User: What surface does this nanobody cover on its target, a VOC domain-containing protein from an unclassified Pseudoalteromonas?

Target: MIYLTLNSNNFKETKEFYCTTLSLFKAQSDTRLICLAGELILDLDGSCPCAEFGIHIGDKQITILKTLEKTGVVYSFEINIAGDFLELIDPSGNKVGIWAHGGSIK

Starting nanobody: DVQLVESGGGLVQPGGSLRLSCAASGRTSSIAAMGWFRQAPGKAREFVVAIYSSGGTYDAVSLEGRFTISRDNAKNTVYLQINSLRPEDTAVYYCASSLPGRGYYARQSESYDYWGQGTLVTVSS

Modelled complex:
């Protein structure tokens, strides 16, 4: 089990981003998010530095890019020999990378 | 570094149409999104529309689809088609480019690292 503390100056919007927009986490509390794939817990803390981290979804498929565009979220997206790679800044300023190897990000 | 040059502004009659261009040069491979903003005299700069590298777009709701963004990847140029022009569309129009490490929303000017000098659109009879 890995715990990562994220800077968050907006707990509600940041929780909504990871749990609803990405649909990769569920909230255990207002400040603790559990990755649906297991092994990662995000703790939201308004007093820590911004984090930079990645999530490997392996051979899973997620459909998210249209949702990001419809809600006006800035992202970059790249397909390379290592798989699909999505990069963005979350609502609290943390840098997030999502990799799909054998899967896809649509 | 990215350089952005707008063109295509000018004087136009109400109900007319105008196409603005924004040519990007420099390190353009890192651009996540490009956007158009405008600033009318005495008003704050406001978001118009953005286009992602995927070709997807995000519009300001208040503009009711009169503004259409498109991109020519071979020329690194983004276009803004403005239809059914109204006097309230009179403004300086700015092109901007965003890199992934700046901000969350495309509608926020803080999300954009590089800006053009602007091109003036005047709508009058």

Reply: It covers the end of a helix and the following loop and strand, from target E69 to S76, plus nearby E13, F17, D90 and P91. Binder Y52 and Y58 in CDR2 lie against the helix end and loop, while CDR3 hydrogen-bonds to the loop's backbone. Numbering runs sequentially along each chain, without an antibody scheme. All structures and changes in binding here are computed, not measured.

User: Taking that as the baseline, what does Y52->R/Y104->T do?

Reply: It ranks far worse. In the baseline, binder Y52 rests against target E69, V73 and Y75, and Y104 in CDR3 against target F17, V73, D90 and P91. The mutant has no reliable placement, plausibly because both rings flanking target V73 are gone.

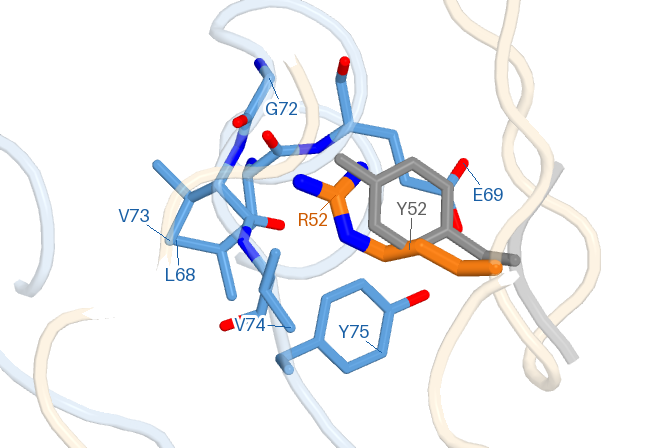
Y52->R overlaid on the baseline pose near target E69, V73 and Y75, with the old side chain gray, the new one orange and target residues blue. Throughout, dashed lines are the polar contacts of just the one model drawn; the text goes by what most predictions agree on, which may be fewer bonds.

User: What about Y58->D/S98->M/G103->N?

Reply: Computed binding goes down sharply. Binder Y58 covers target K70, T71 and G72, while S98 and G103 in CDR3 only graze the target. Aspartate may be too short to replace the ring, but with no dependable pose, any of the mutations could be responsible.

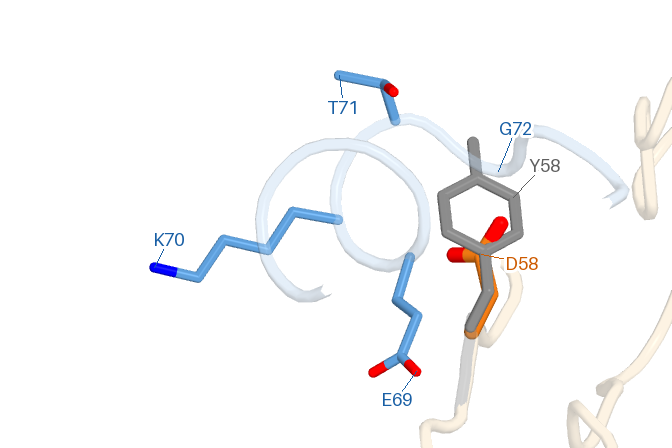
Y58->D overlaid on the baseline pose beside target K70, T71 and G72.

User: And G101->T/Y104->F, both in CDR3?

Reply: That is a large predicted loss, and the binding position becomes uncertain. Binder G101 originally brushes target I89, so a branched threonine might crowd that spot or restrict the loop. Phenylalanine keeps the ring of Y104 but drops its hydroxyl. The effects cannot be separated here.

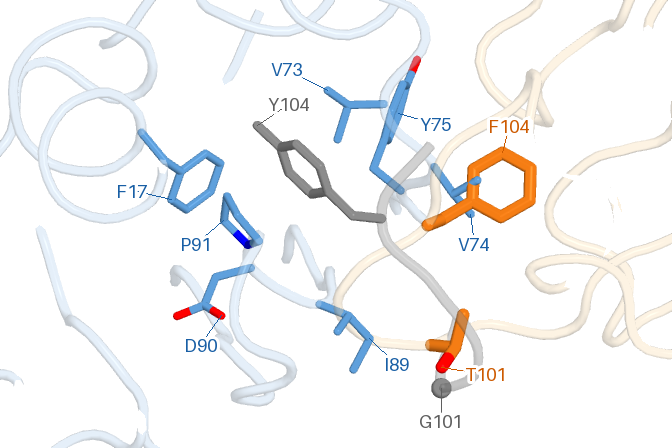
G101->T/Y104->F superimposed on the baseline pose, with target F17, V73 and I89.

User: How does G101->V/Y104->R/S111->Y fare?

Reply: The modelled interaction gets much weaker. No convincing complex emerges, but arginine puts a charge where binder Y104 meets the nonpolar target F17, V73 and P91, probably a poor match. The other CDR3 mutations add bulk where the baseline lightly touches target I89 and V74.

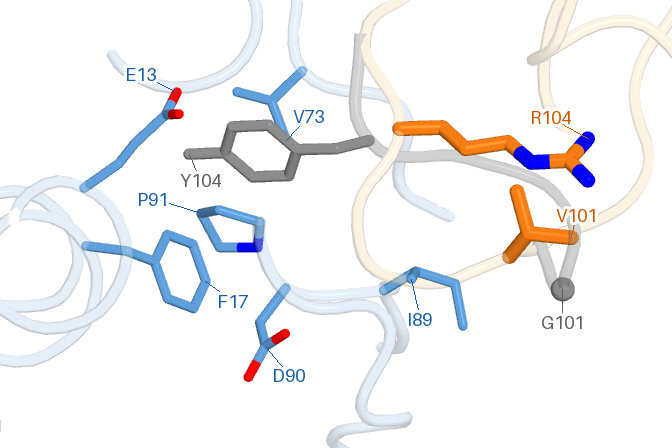
G101->V/Y104->R placed on the baseline pose among target F17, I89 and P91.

User: What happens with A32->L/P100->R/A106->L?

Reply: It ranks better and becomes the baseline. In CDR3, binder L106 keeps alanine's backbone hydrogen bond to target G72 and adds contact with V74. L32 in CDR1 still meets target S76, whereas R100 gives up proline's contact with S76 and finds no steady partner. Elsewhere, binder Y52 gains a hydrogen bond to the target L68 backbone, binder Y105 reaches target V73, and binder S54 loses its bond to target Y75. Extra nonpolar contact could explain the gain, though no mutation is isolated.

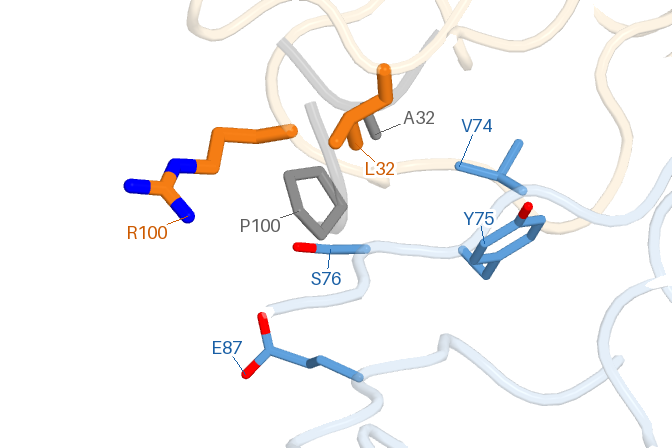
A32->L/P100->R with target V74, S76 and E87.

User: From there, what does Y104->F/S111->T do?

Reply: It is predicted to impair binding. Binder F104 keeps tyrosine's contacts and adds target I89, while T111, like serine, only skims target V74. Neighboring binder Y105 loses its hydrogen bond to target E13, but so much is preserved that the contacts offer no clear explanation.

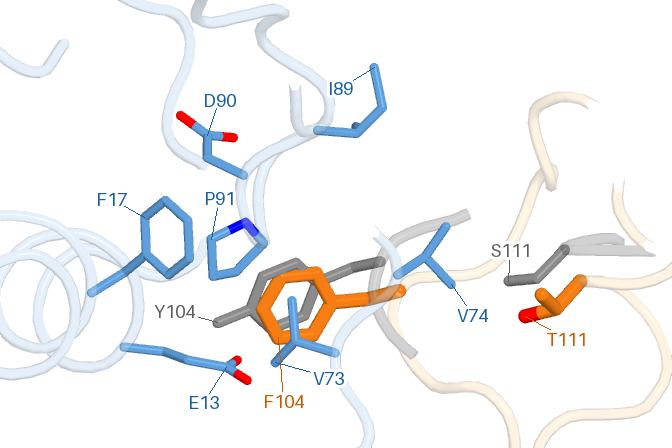
Y104->F/S111->T with target E13, F17, V74 and I89.

User: How about L32->H/Y58->L?

Reply: This mutant ranks far below the baseline, and its pose is unreliable. Histidine brings a polar ring to where binder L32 meets target S76. Leucine at 58 stays hydrophobic but lacks tyrosine's flat face, which may suit the target surface from K70 to G72.

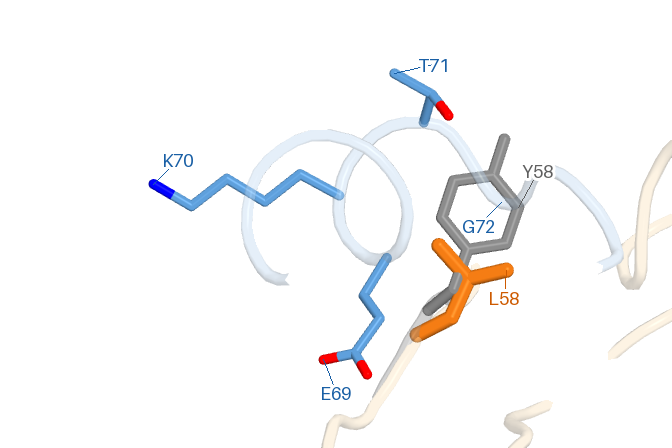
Y58->L beside target K70, T71 and G72.

User: What does L32->F/Y52->W give?

Reply: A large predicted loss. Binder Y52 hydrogen-bonds to the backbone of target L68 and V73, an arrangement tryptophan probably cannot reproduce. Phenylalanine may also be too bulky for leucine's place beside target S76. Neither idea can be checked without a trustworthy pose.

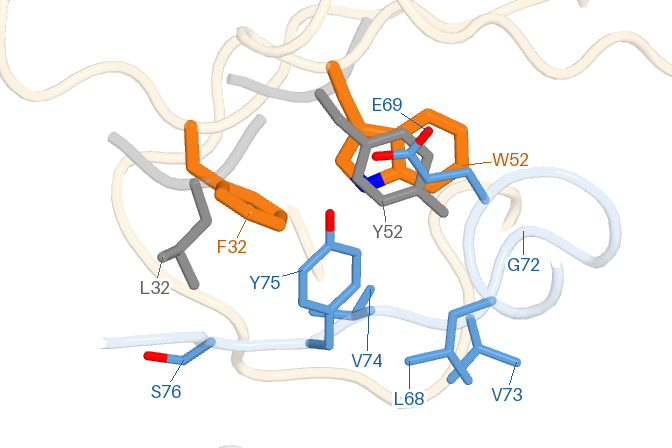
L32->F/Y52->W with target L68, V73, Y75 and S76.

User: And G103->W/Y104->F/L106->S?

Reply: Computed binding falls steeply, with no settled pose. Tryptophan replaces a binder glycine close to target V74 and I89, position 104 loses its hydroxyl, and serine removes the leucine lying against target V74. Crowding and lost nonpolar contact are both plausible causes.

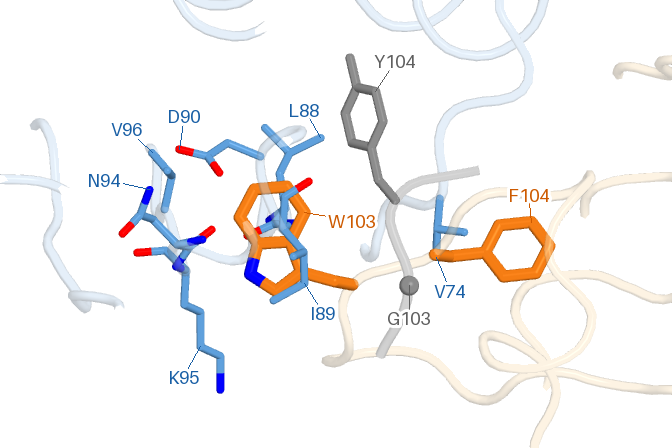
G103->W/Y104->F overlaid on the baseline pose near target V74, I89 and D90.

User: What is the effect of L32->A/R107->E?

Reply: The modelled interaction becomes far weaker, and the nanobody cannot be placed with confidence. Alanine shortens the side chain facing target S76, although the starting design has a defined interface with it. Binder R107 in CDR3 has no steady target contact in this baseline, but reversing its charge may be unfavorable near an acidic surface.

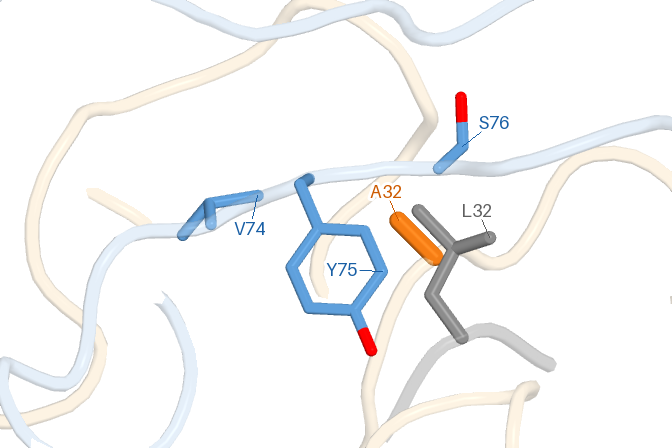
L32->A next to target V74, Y75 and S76.

User: How does Y52->R/Y104->A compare?

Reply: It ranks much worse. Alanine cannot span the target patch from F17 to P91 as binder Y104 does, and flexible arginine seems a poor substitute for binder Y52, even with target E69 nearby. The new contacts are uncertain, so this is inference.

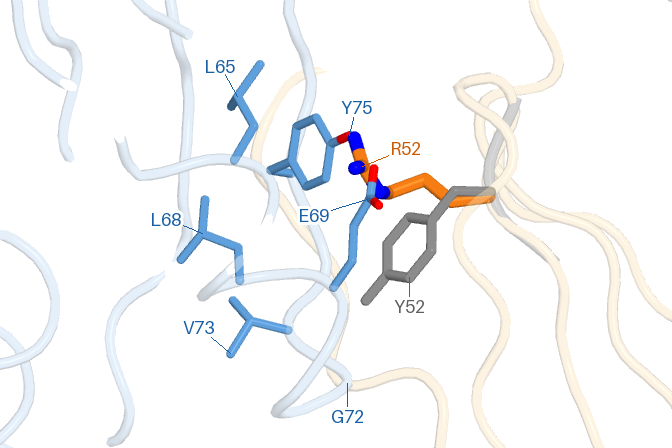
Y52->R superimposed on the baseline pose with target L68, E69 and Y75.

User: What about Y52->R/Y58->F?

Reply: It is predicted to impair binding severely, and yields no credible pose. Binder position 58 keeps a ring, losing only the hydroxyl, while position 52 loses the tyrosine bonded to the target backbone. Every mutant with R52 so far fares badly, but each carries another mutation too.

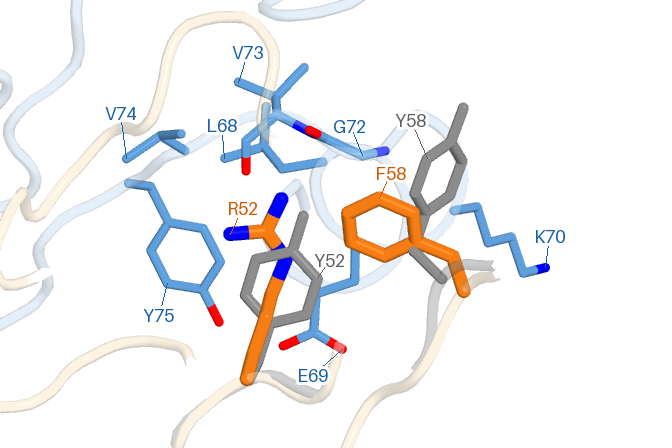
Y52->R/Y58->F placed on the baseline pose along target E69, K70 and V73.

User: And Y105->T/D113->S, in CDR3?

Reply: Computed binding goes up, and both mutations enter the baseline. Binder Y105 contacts target V73 and hydrogen-bonds to E13; the smaller T105 instead bonds to the target G72 backbone. Binder Y104 also gains contact with target I89. Position 113 has no steady contact either way, though removing its negative charge might help near an acidic target.

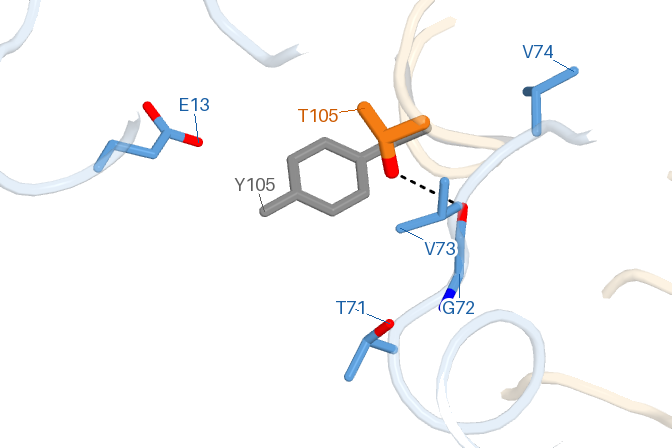
Y105->T with target E13, G72 and V73.

User: What does S53->R/Q108->D do?

Reply: It brings a predicted gain and is carried forward. Neither binder position, 53 in CDR2 or 108 in CDR3, touches the target consistently before or after, so direct contacts do not explain it. Longer-range electrostatics or altered loop shape might contribute.

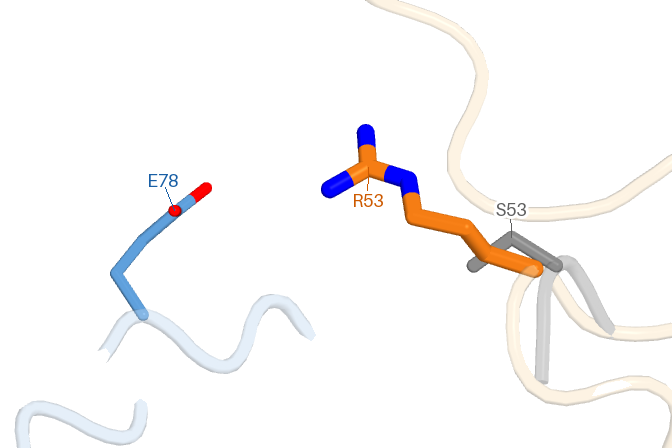
S53->R shown with target E78.

User: How does L32->A/T105->Y/L106->A fare?

Reply: It ranks far worse. With these starting residues restored, binder A32 only grazes target S76, A106 loses contact with target V74, and Y105 trades the bond to target G72 for one to E13. Binder R100 shifts from target E87 to S76, and binder Y52 and R107 lose bonds to the backbone of target L68 and T71, respectively. The replaced residues may together help seat the whole interface.

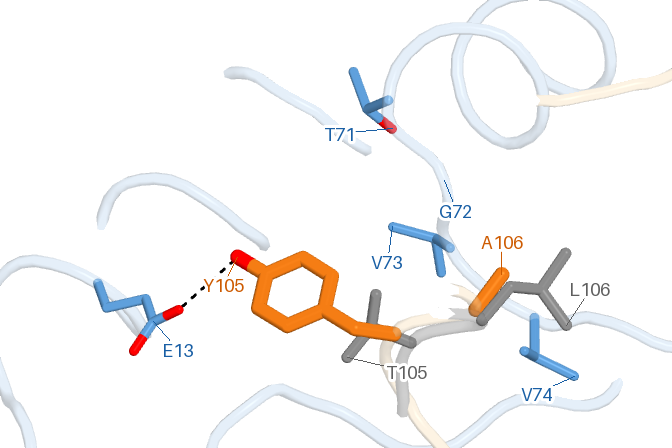
T105->Y/L106->A with target E13, G72 and V74.

User: What about L32->A/G103->I?

Reply: The predicted loss is large, and the pose is unresolved. Alanine reaches less far than leucine toward target S76, while isoleucine fills a binder glycine position near target V74 and I89. All the G103 replacements occur in much poorer mutants, suggesting a need for space or flexibility, though none is tested alone.

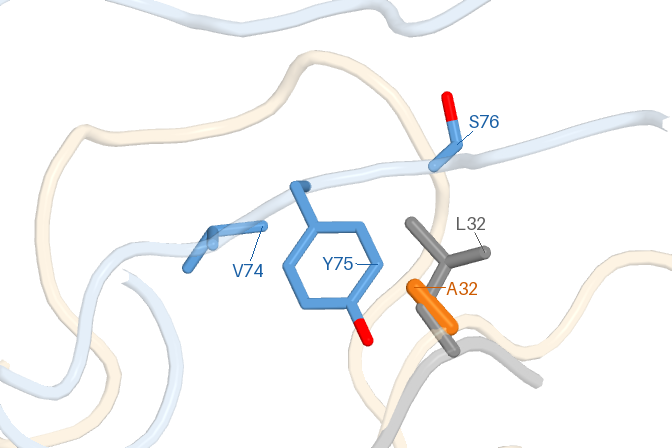
L32->A facing target V74, Y75 and S76.

User: Which design is best overall?

Reply: The one carrying A32->L/S53->R/P100->R/Y105->T/A106->L/Q108->D/D113->S. It ranks far better than the start, with a confidently predicted interface in which binder R100 forms salt bridges with target E78 and E87.

Its sequence: DVQLVESGGGLVQPGGSLRLSCAASGRTSSILAMGWFRQAPGKAREFVVAIYRSGGTYDAVSLEGRFTISRDNAKNTVYLQINSLRPEDTAVYYCASSLRGRGYTLRDSESYSYWGQGTLVTVSS

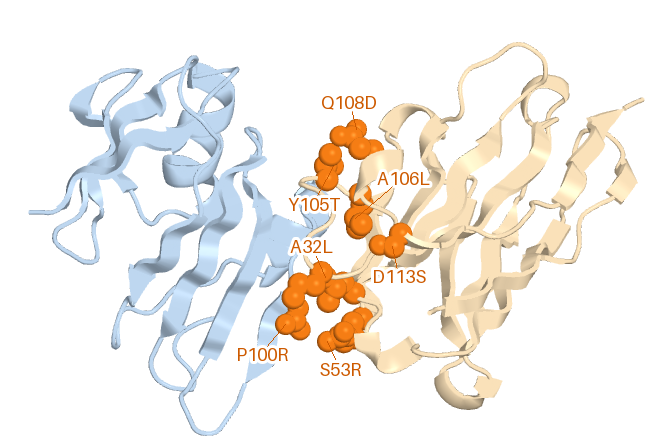
The final complex, with the target pale blue, the binder pale orange and side chains that differ from the start as orange spheres.

User: So what does this target want from a binder?

Reply: The predictions favor tyrosines at binder positions 52, 58 and 104, covering the target's helix end and the patch around F17, V73 and P91. They also favor hydrogen bonds to the exposed target backbone from T71 to V74, supplied by binder Y52 and by Y104 through R107.

Around that core, the best design uses leucines at 32 and 106 against target S76 and V74, serine at 54 bonding to target E69, a small polar threonine at 105, and arginine at 100 facing the glutamates.

Mutants that replace the core tyrosines, enlarge binder G101 or G103, shrink the leucines, put a ring at 32 or make 107 acidic all rank worse. Because every mutant combines mutations, these preferences are firmer for the combinations than for any single residue.